# Fv variants against a Planctomycetaceae sigma-70 subunit

The target was RNA polymerase subunit sigma-70 from Planctomycetaceae. The site was a largely helical surface mixing hydrophobic and basic side chains. All structures and binding outcomes here were computed, and none was measured experimentally.

Target sequence: MHFSTDGVINMNNDDNQTTETASEEHVRLIAQAQRRIYAFIFSLVGHATDADDILQETNVVLWRKRETYEPGTNYLAWAFAIARLQVLSHRSEKARKGLKFDDNLLEKIAKVASTETEQYDRRSAALQNCLQKITATQRELIARRYQPDGTVISLAADIGKTSKAVSESLRRVREKLRLCIERTLAAEARL

Starting antibody Fv: VH: EVQLVQSGAEVKKPGSSVKVSCKASGGTISNYAISWVRQAPGQGLEWMGGIVPLIDFINYAQKFQGRVTITADESTSTAYMELSSLRSEDTAVYYCARGTLNDFLGFDSWGQGTLVTVSS VL: NFMLTQPHSVSESPGKTVTISCTRSSGNIALNNVYWYQQRPGSAPTTVIYRNSKRPSGVPDRFSGSIDSSSNSASLTISGLKTEDEADYYCQSSDLFIGIAVFGGGTKLTVL

Predicted starting complex, target first:
Amino acid sequence: MHFSTDGVINMNNDDNQTTETASEEHVRLIAQAQRRIYAFIFSLVGHATDADDILQETNVVLWRKRETYEPGTNYLAWAFAIARLQVLSHRSEKARKGLKFDDNLLEKIAKVASTETEQYDRRSAALQNCLQKITATQRELIARRYQPDGTVISLAADIGKTSKAVSESLRRVREKLRLCIERTLAAEARL
Amino acid sequence: EVQLVQSGAEVKKPGSSVKVSCKASGGTISNYAISWVRQAPGQGLEWMGGIVPLIDFINYAQKFQGRVTITADESTSTAYMELSSLRSEDTAVYYCARGTLNDFLGFDSWGQGTLVTVSS
Amino acid sequence: NFMLTQPHSVSESPGKTVTISCTRSSGNIALNNVYWYQQRPGSAPTTVIYRNSKRPSGVPDRFSGSIDSSSNSASLTISGLKTEDEADYYCQSSDLFIGIAVFGGGTKLTVL
């Protein structure tokens, strides 16, 4: 298990992204989203036992398919989309019992998900455009840091630099991308 | 700029099977849904089924249950639809269409279509 | 399952406005997004409205979509009609809880 080999949490003084493994960062994302994902699932199925089972199935997908999550996009929107699909999958496999729906709550959640999905689509397109504007070396640095086993310490060792130097390079690249994405989205909103 | 590029037209005999491919050029299918929609000559659009590869979710329209098989290969960004026990009324243009994870049954891109002709 | 009912055909003159209706037989239309597709003869469909009222990039703003919950229907409105708008138009919606998609029967738009 990659978590057991990671000393970054215990030993690093870099910013929180540069001191965590990609796996530890994703565990944090999953953990921070749990309450919202559970509430969403429960609003669709109305049964605590079913909601717990579906949440577990959802968490498995969030973990196993974490490399398909596009960094810089809305994590909750991605997780809610998966949770909705897991609700469908769960219903397909079980004998039908009266499912309870709160139509008003379902409408509110669908509206929120649609808004988050729209922002997700635009941010993903902007990120792809902005990735073409940084150097190939900068793209590789980002890609290697956010691999499942990537850490600032391991990346620094691989390229013969200090952890501080790698952390600063990553910080600068992330800031360039953030600014580029924000400018791109602002320009598209005016059209 | 993802394009959905489908395999070429096919002529088939009744009772045989056809397998149509749909490749996402310039992108991936991993965060998307792929549906298959057919259109018989002079007729409307008819949803056959779809797949969300991320979670191995597959669903079929009841009319095609038992005859259609939809699969995907994420490594080649290609989805497939196989229709078995072909009949003359299966003569149609078969389209693939792409949906998002959040709205997987709403389509933002369409393949060019694949004509399948079933005749003796 | 549910049905989406569209008029078989509509016609209008260039420069005028046309509205194509799409009525859902059961279930709440507001709980599932409506898409509109344009299909010219011999061509694949293209998406002109997504998620009820939104336009993909490249679709003119004279295309608009709306939902009316009280009549359980959606509408596609095309203003400033051009001859190039002559096509078949399909509405489409879904039931995301059972995982099916349904198309309307299609409407042939003729621009006289």

Numbering is sequential along each chain. Binder residues are marked VH or VL, and unmarked residues belong to the target. The starting Fv engaged the site mainly through its VH loops. Each trial edited the current lead and was compared with it, and only edits that improved the prediction were carried forward.

## 1. VH L54Y and VL A30E

With VH L54Y and VL A30E, predicted binding went down. VH Leu54 in CDR-H2 had rested against Lys65, Thr68 and Ile82, whereas VL Ala30 in CDR-L1 had no stable partner. Tyrosine may have been too bulky, but the variant could not be placed reliably and neither edit was isolated.

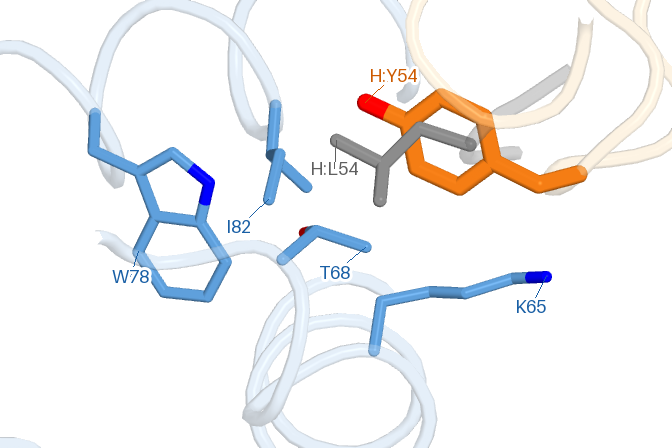
VH L54Y, with the old side chain gray, the new one orange, and target Lys65, Thr68, Trp78 and Ile82 blue. Throughout, dashed lines are the polar contacts of just the one model drawn; the description keeps to bonds found in a majority of the models.

## 2. VH F57Y and VH L101Y

After VH F57Y and VH L101Y, predicted affinity was much lower. VH Phe57 in CDR-H2 had covered Leu88 and Ser89, and VH Leu101 in CDR-H3 had met Ala81. No dependable pose emerged, so crowding near Ala81 remained only a possible cause.

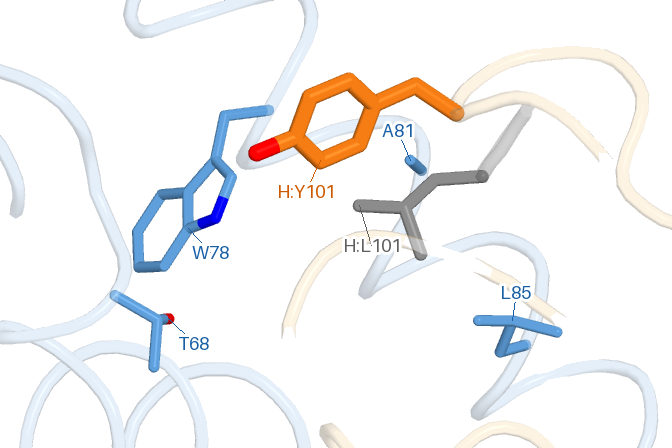
VH L101Y beside target Trp78, Ala81 and Leu85.

## 3. VH N102E

In the VH N102E variant, modelled recognition of the target improved, and the edit was kept. VH Asn102 in CDR-H3 had made a backbone hydrogen bond to Arg84, while glutamate only grazed Ala81. The pose shifted, bringing VL Ala30 to Arg144 and Ile159 and VL Leu31 to Glu140. These gains may have contributed, since the glutamate's own contact explained little.

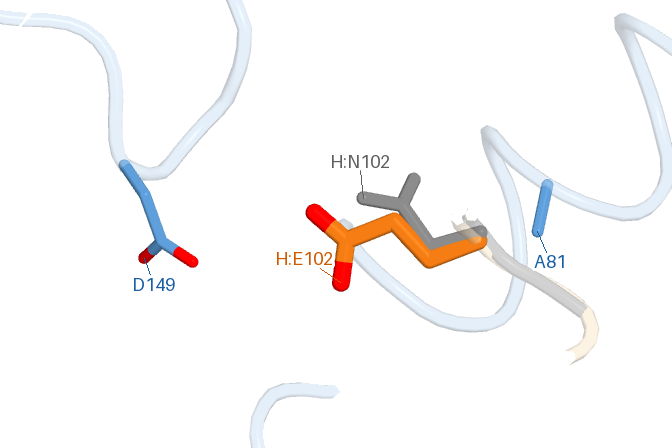
VH N102E near target Ala81 and Asp149, with the old binder overlaid on the new pose.

## 4. VH N31P

With VH N31P, computed binding fell. VH Asn31 in CDR-H1 had hydrogen-bonded to the Thr68 backbone; proline, which cannot donate such a bond, merely brushed that residue. The pose also moved, undoing the VL contacts gained in trial 3.

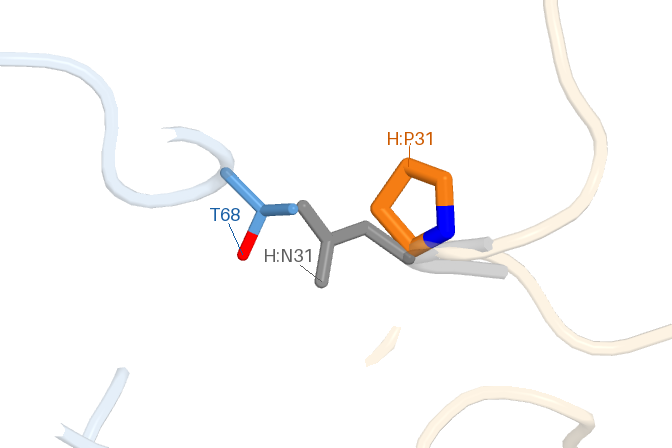
VH N31P near target Thr68, with the old binder overlaid on the new pose.

## 5. VH E102N and VL F97I

After VH E102N and VL F97I, expected affinity was about the same. The reversion restored the backbone bond to Arg84. In a shifted pose, VL Ile97 in CDR-L3 traded phenylalanine's Arg91 contacts for Phe101, Leu106 and a backbone bond to Ser92, possibly offsetting the loss of the glutamate.

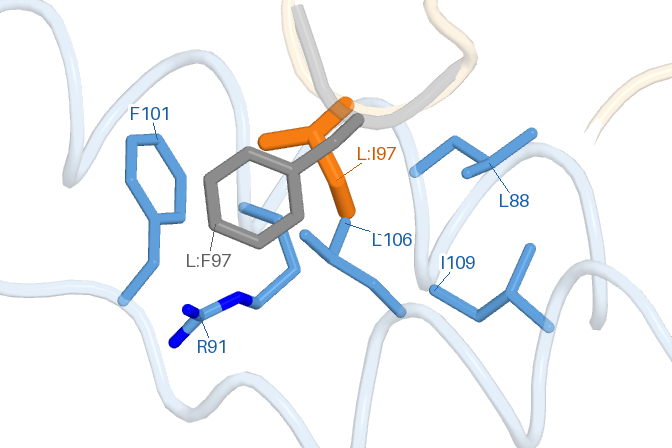
VL F97I near target Arg91, Phe101 and Leu106, with the old binder overlaid on the new pose.

## 6. VL F97E

In the VL F97E variant, predicted recognition roughly equalled that of the current lead. Glutamate kept the backbone bond to Arg91 and replaced aromatic packing with a salt bridge to it, apparently an even exchange.

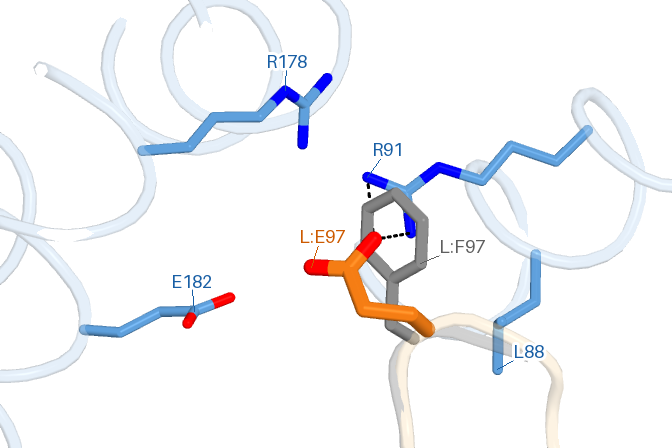
VL F97E near target Leu88 and Arg91, with the old binder overlaid on the new pose.

## 7. VH L101F and VH F104Y

With VH L101F and VH F104Y, predicted binding dropped sharply. In CDR-H3, VH Leu101 had skimmed Trp78, Ala81 and Leu85, and VH Phe104 had lain against Leu85 and Leu88. Extra bulk or a hydroxyl may have suited this nonpolar patch poorly, although the variant's placement was uncertain.

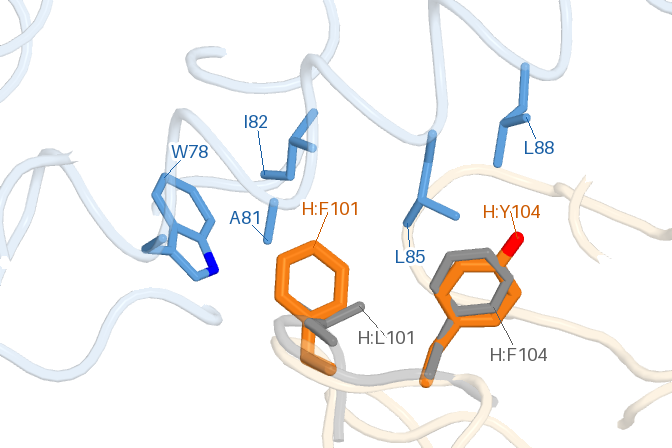
VH L101F and VH F104Y overlaid on the earlier pose, near target Trp78, Ala81, Leu85 and Leu88.

## 8. VH F104L and VL A30P

After VH F104L and VL A30P, modelled affinity was lower. The smaller VH Leu104 reached Leu85 but no longer Leu88. VL Pro30 lost alanine's backbone bond to Arg144 and its packing against Ile159. Either edit could have been responsible.

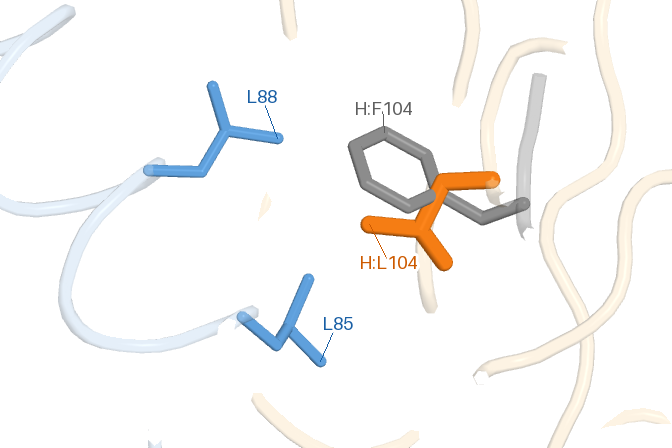
VH F104L beside target Leu85 and Leu88.

## 9. VL F97D and VL G99W

In the variant with VL F97D and VL G99W, computed recognition was poorer. VL Phe97 had engaged Arg91, and VL Gly99 had sat at the edge of Leu88. No trustworthy pose resulted, but the tolerance of an acidic residue in trial 6 made the large tryptophan the likelier cause.

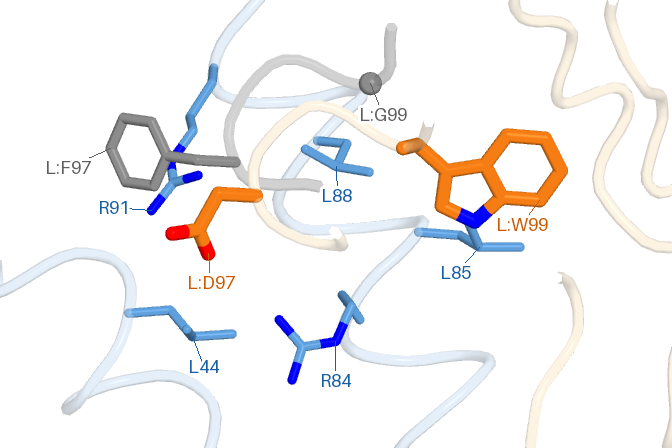
VL F97D and VL G99W beside target Arg84, Leu85, Leu88 and Arg91.

## 10. VL A30G and VL F97I

With VL A30G and VL F97I, predicted binding stayed about level. The backbone bonds to Arg144 and Arg91 gave way to glancing contacts, and VL Leu31 left Glu140. The contacts did not explain why these losses cost so little.

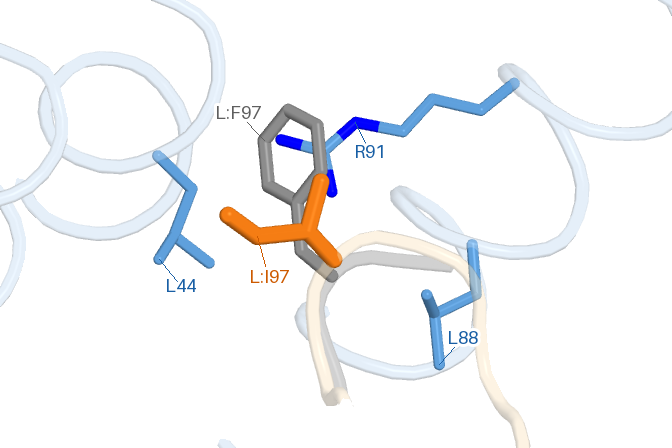
VL F97I beside target Leu44, Leu88 and Arg91.

## 11. VH L54H and VL F97I

After VH L54H and VL F97I, expected affinity was much lower, and the complex could not be modelled reliably. VL F97I had appeared in two neutral variants, which pointed toward the histidine. Its rigid, polar ring may have fitted poorly where VH Leu54 had met Lys65, Thr68 and Ile82.

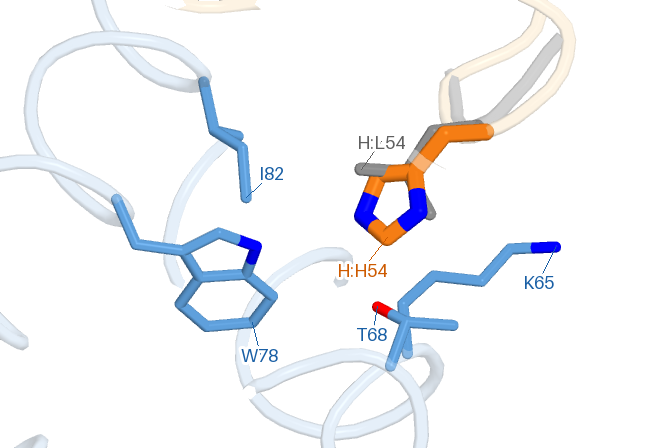
VH L54H overlaid on the earlier pose, near target Lys65, Thr68, Trp78 and Ile82.

## 12. VH L54M and VH F57R

In the variant with VH L54M and VH F57R, predicted recognition improved greatly, and both edits were kept. VH Met54 retained Lys65 and Ile82 and exchanged Thr68 for Val61 and Trp78, suggesting that a flexible, nonpolar chain fitted where rings had not. VH Arg57 only lightly met Leu88, Ser89 and Ser92, giving up phenylalanine's packing.

The pose shifted: VH Ser30 reached Thr68, VH Asn31 bonded to Trp78, and the VH Pro53 backbone bonded to Lys65, while VL released Glu140, Arg144 and Ile159. Neither edit could be credited alone.

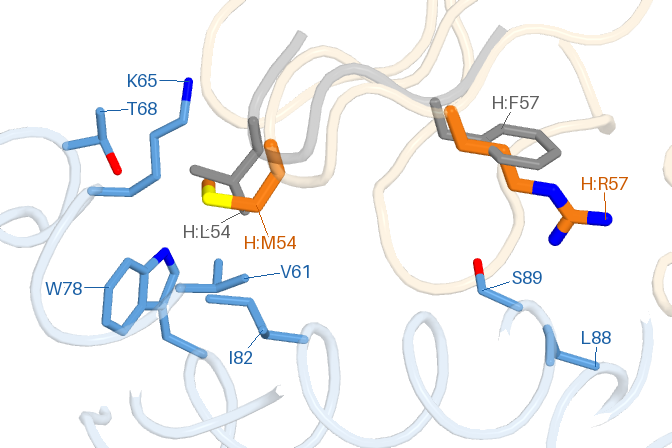
VH L54M and VH F57R near target Val61, Trp78, Ile82 and Leu88, with the old binder overlaid on the new pose.

## 13. VH I55V and VL F97I

With VH I55V and VL F97I, modelled binding went up, and both edits were carried forward. VH Val55 in CDR-H2 preserved the contacts with Val61, Leu85 and Gln86 using less bulk. VL Ile97 stayed against Arg91, left Phe101 and Leu106, and gained a backbone bond to Ser92, while VL Leu31 picked up Leu106. The edits' separate contributions remained unresolved.

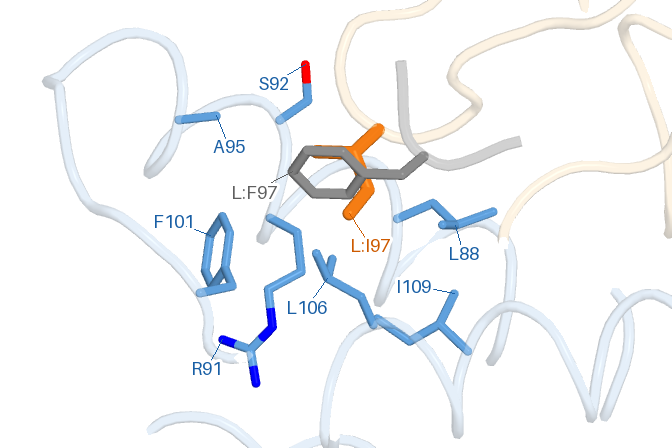
VL F97I beside target Arg91, Ser92, Phe101 and Leu106.

## 14. VH V55L

After VH V55L, computed affinity was lower. Leucine held Leu85 and Gln86 but lost Val61. Valine and isoleucine had both reached that residue, suggesting that branching close to the backbone suited this position.

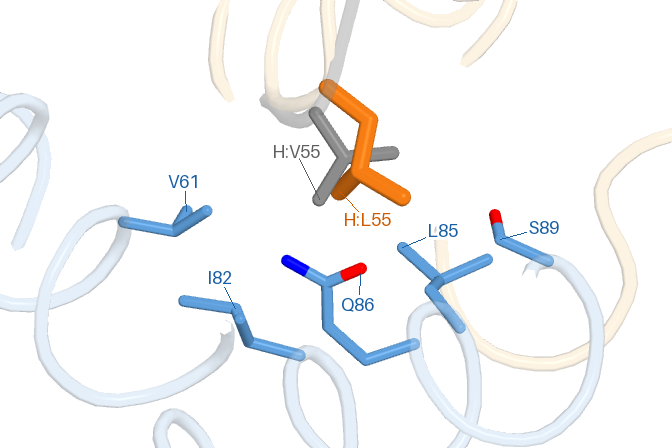
VH V55L beside target Val61, Leu85 and Gln86.

## 15. VH N31Y and VL A30V

In the variant with VH N31Y and VL A30V, predicted recognition was far poorer, with no credible pose. VH Asn31 had hydrogen-bonded to Trp78 and the Thr68 backbone, whereas VL Ala30 had no persistent contact. Loss of the compact amide was the more plausible cause, consistent with trial 4.

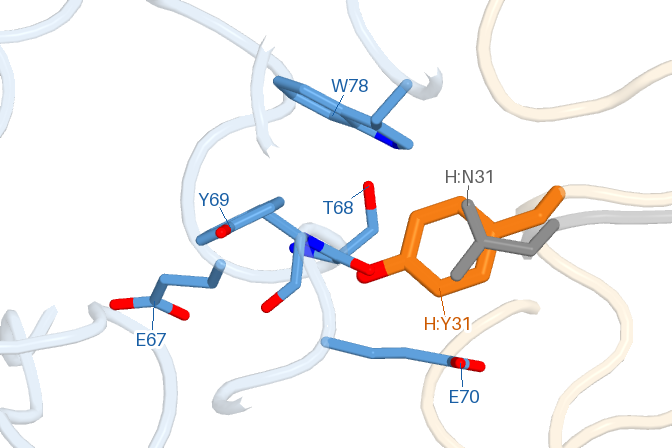
VH N31Y overlaid on the earlier pose, near target Thr68, Glu70 and Trp78.

## 16. VH V55F

With VH V55F, predicted binding fell steeply. The Fv moved, placing VH Phe55 on a different surface around Ile134 and Leu177 and breaking the VH Pro53 bond to Lys65 and the VH Asp56 salt bridge to Arg64. The ring was probably too large for the space beside Val61 and Leu85.

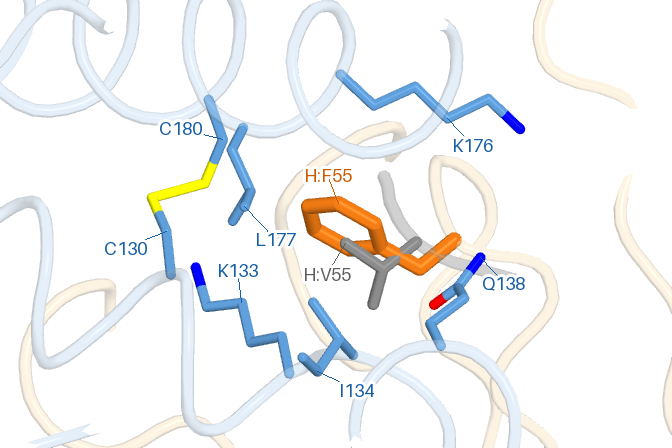
VH V55F near target Lys133, Ile134 and Leu177, with the old binder overlaid on the new pose.

## 17. VH P53Q

After VH P53Q, expected affinity was essentially unchanged. Glutamine at this CDR-H2 position made only marginal contact with Lys65, suggesting that proline's backbone bond there was dispensable.

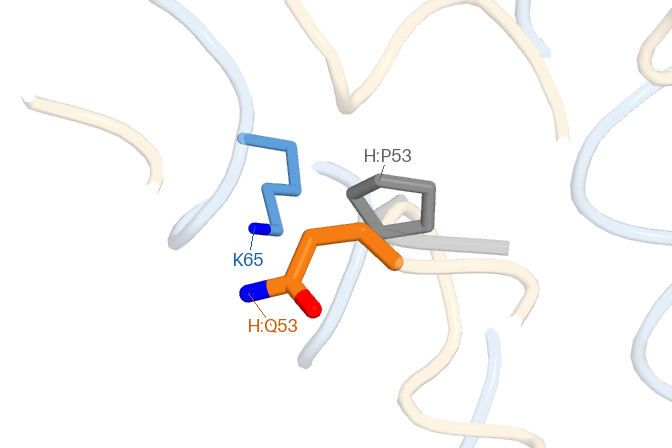
VH P53Q beside target Lys65.

## The final design and the target's preferences

The best design came from trial 13 and was predicted to bind far better than the start. It carried VH L54M, I55V, F57R and N102E, together with VL F97I.

Final sequence: VH: EVQLVQSGAEVKKPGSSVKVSCKASGGTISNYAISWVRQAPGQGLEWMGGIVPMVDRINYAQKFQGRVTITADESTSTAYMELSSLRSEDTAVYYCARGTLEDFLGFDSWGQGTLVTVSS VL: NFMLTQPHSVSESPGKTVTISCTRSSGNIALNNVYWYQQRPGSAPTTVIYRNSKRPSGVPDRFSGSIDSSSNSASLTISGLKTEDEADYYCQSSDLIIGIAVFGGGTKLTVL

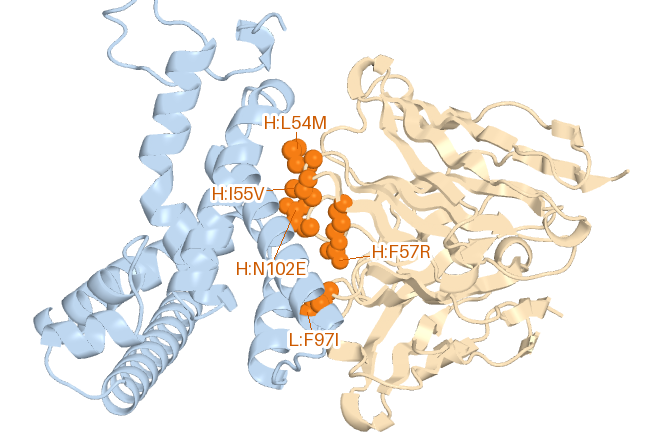
The final complex, with the target pale blue, the binder pale orange, and side chains differing from the start as orange spheres.

The predictions favored closely fitted nonpolar side chains against Val61, Trp78, Ile82 and Leu85: flexible VH Met54 and small, beta-branched VH Val55, supported by VH Val52, VH Leu101 and VH Phe104. Around this core, VH Asn31 supplied a compact amide for Thr68 and Trp78, and acidic VH Asp56 and VH Glu74 paired with Arg64 and Lys65. VH Glu102 was preferred to asparagine, although its final bond to Arg84 used the backbone. VL Leu31 and VL Ile97 extended the interface toward Leu106 and Arg91, with VL position 97 accepting varied chemistry.

The predictions argued against leucine or phenylalanine at VH position 55 and against replacing VH Asn31. On the weaker evidence of paired edits, they also disfavored rings at VH positions 54 and 101, replacement of VH Phe104, and bulk at VL Gly99.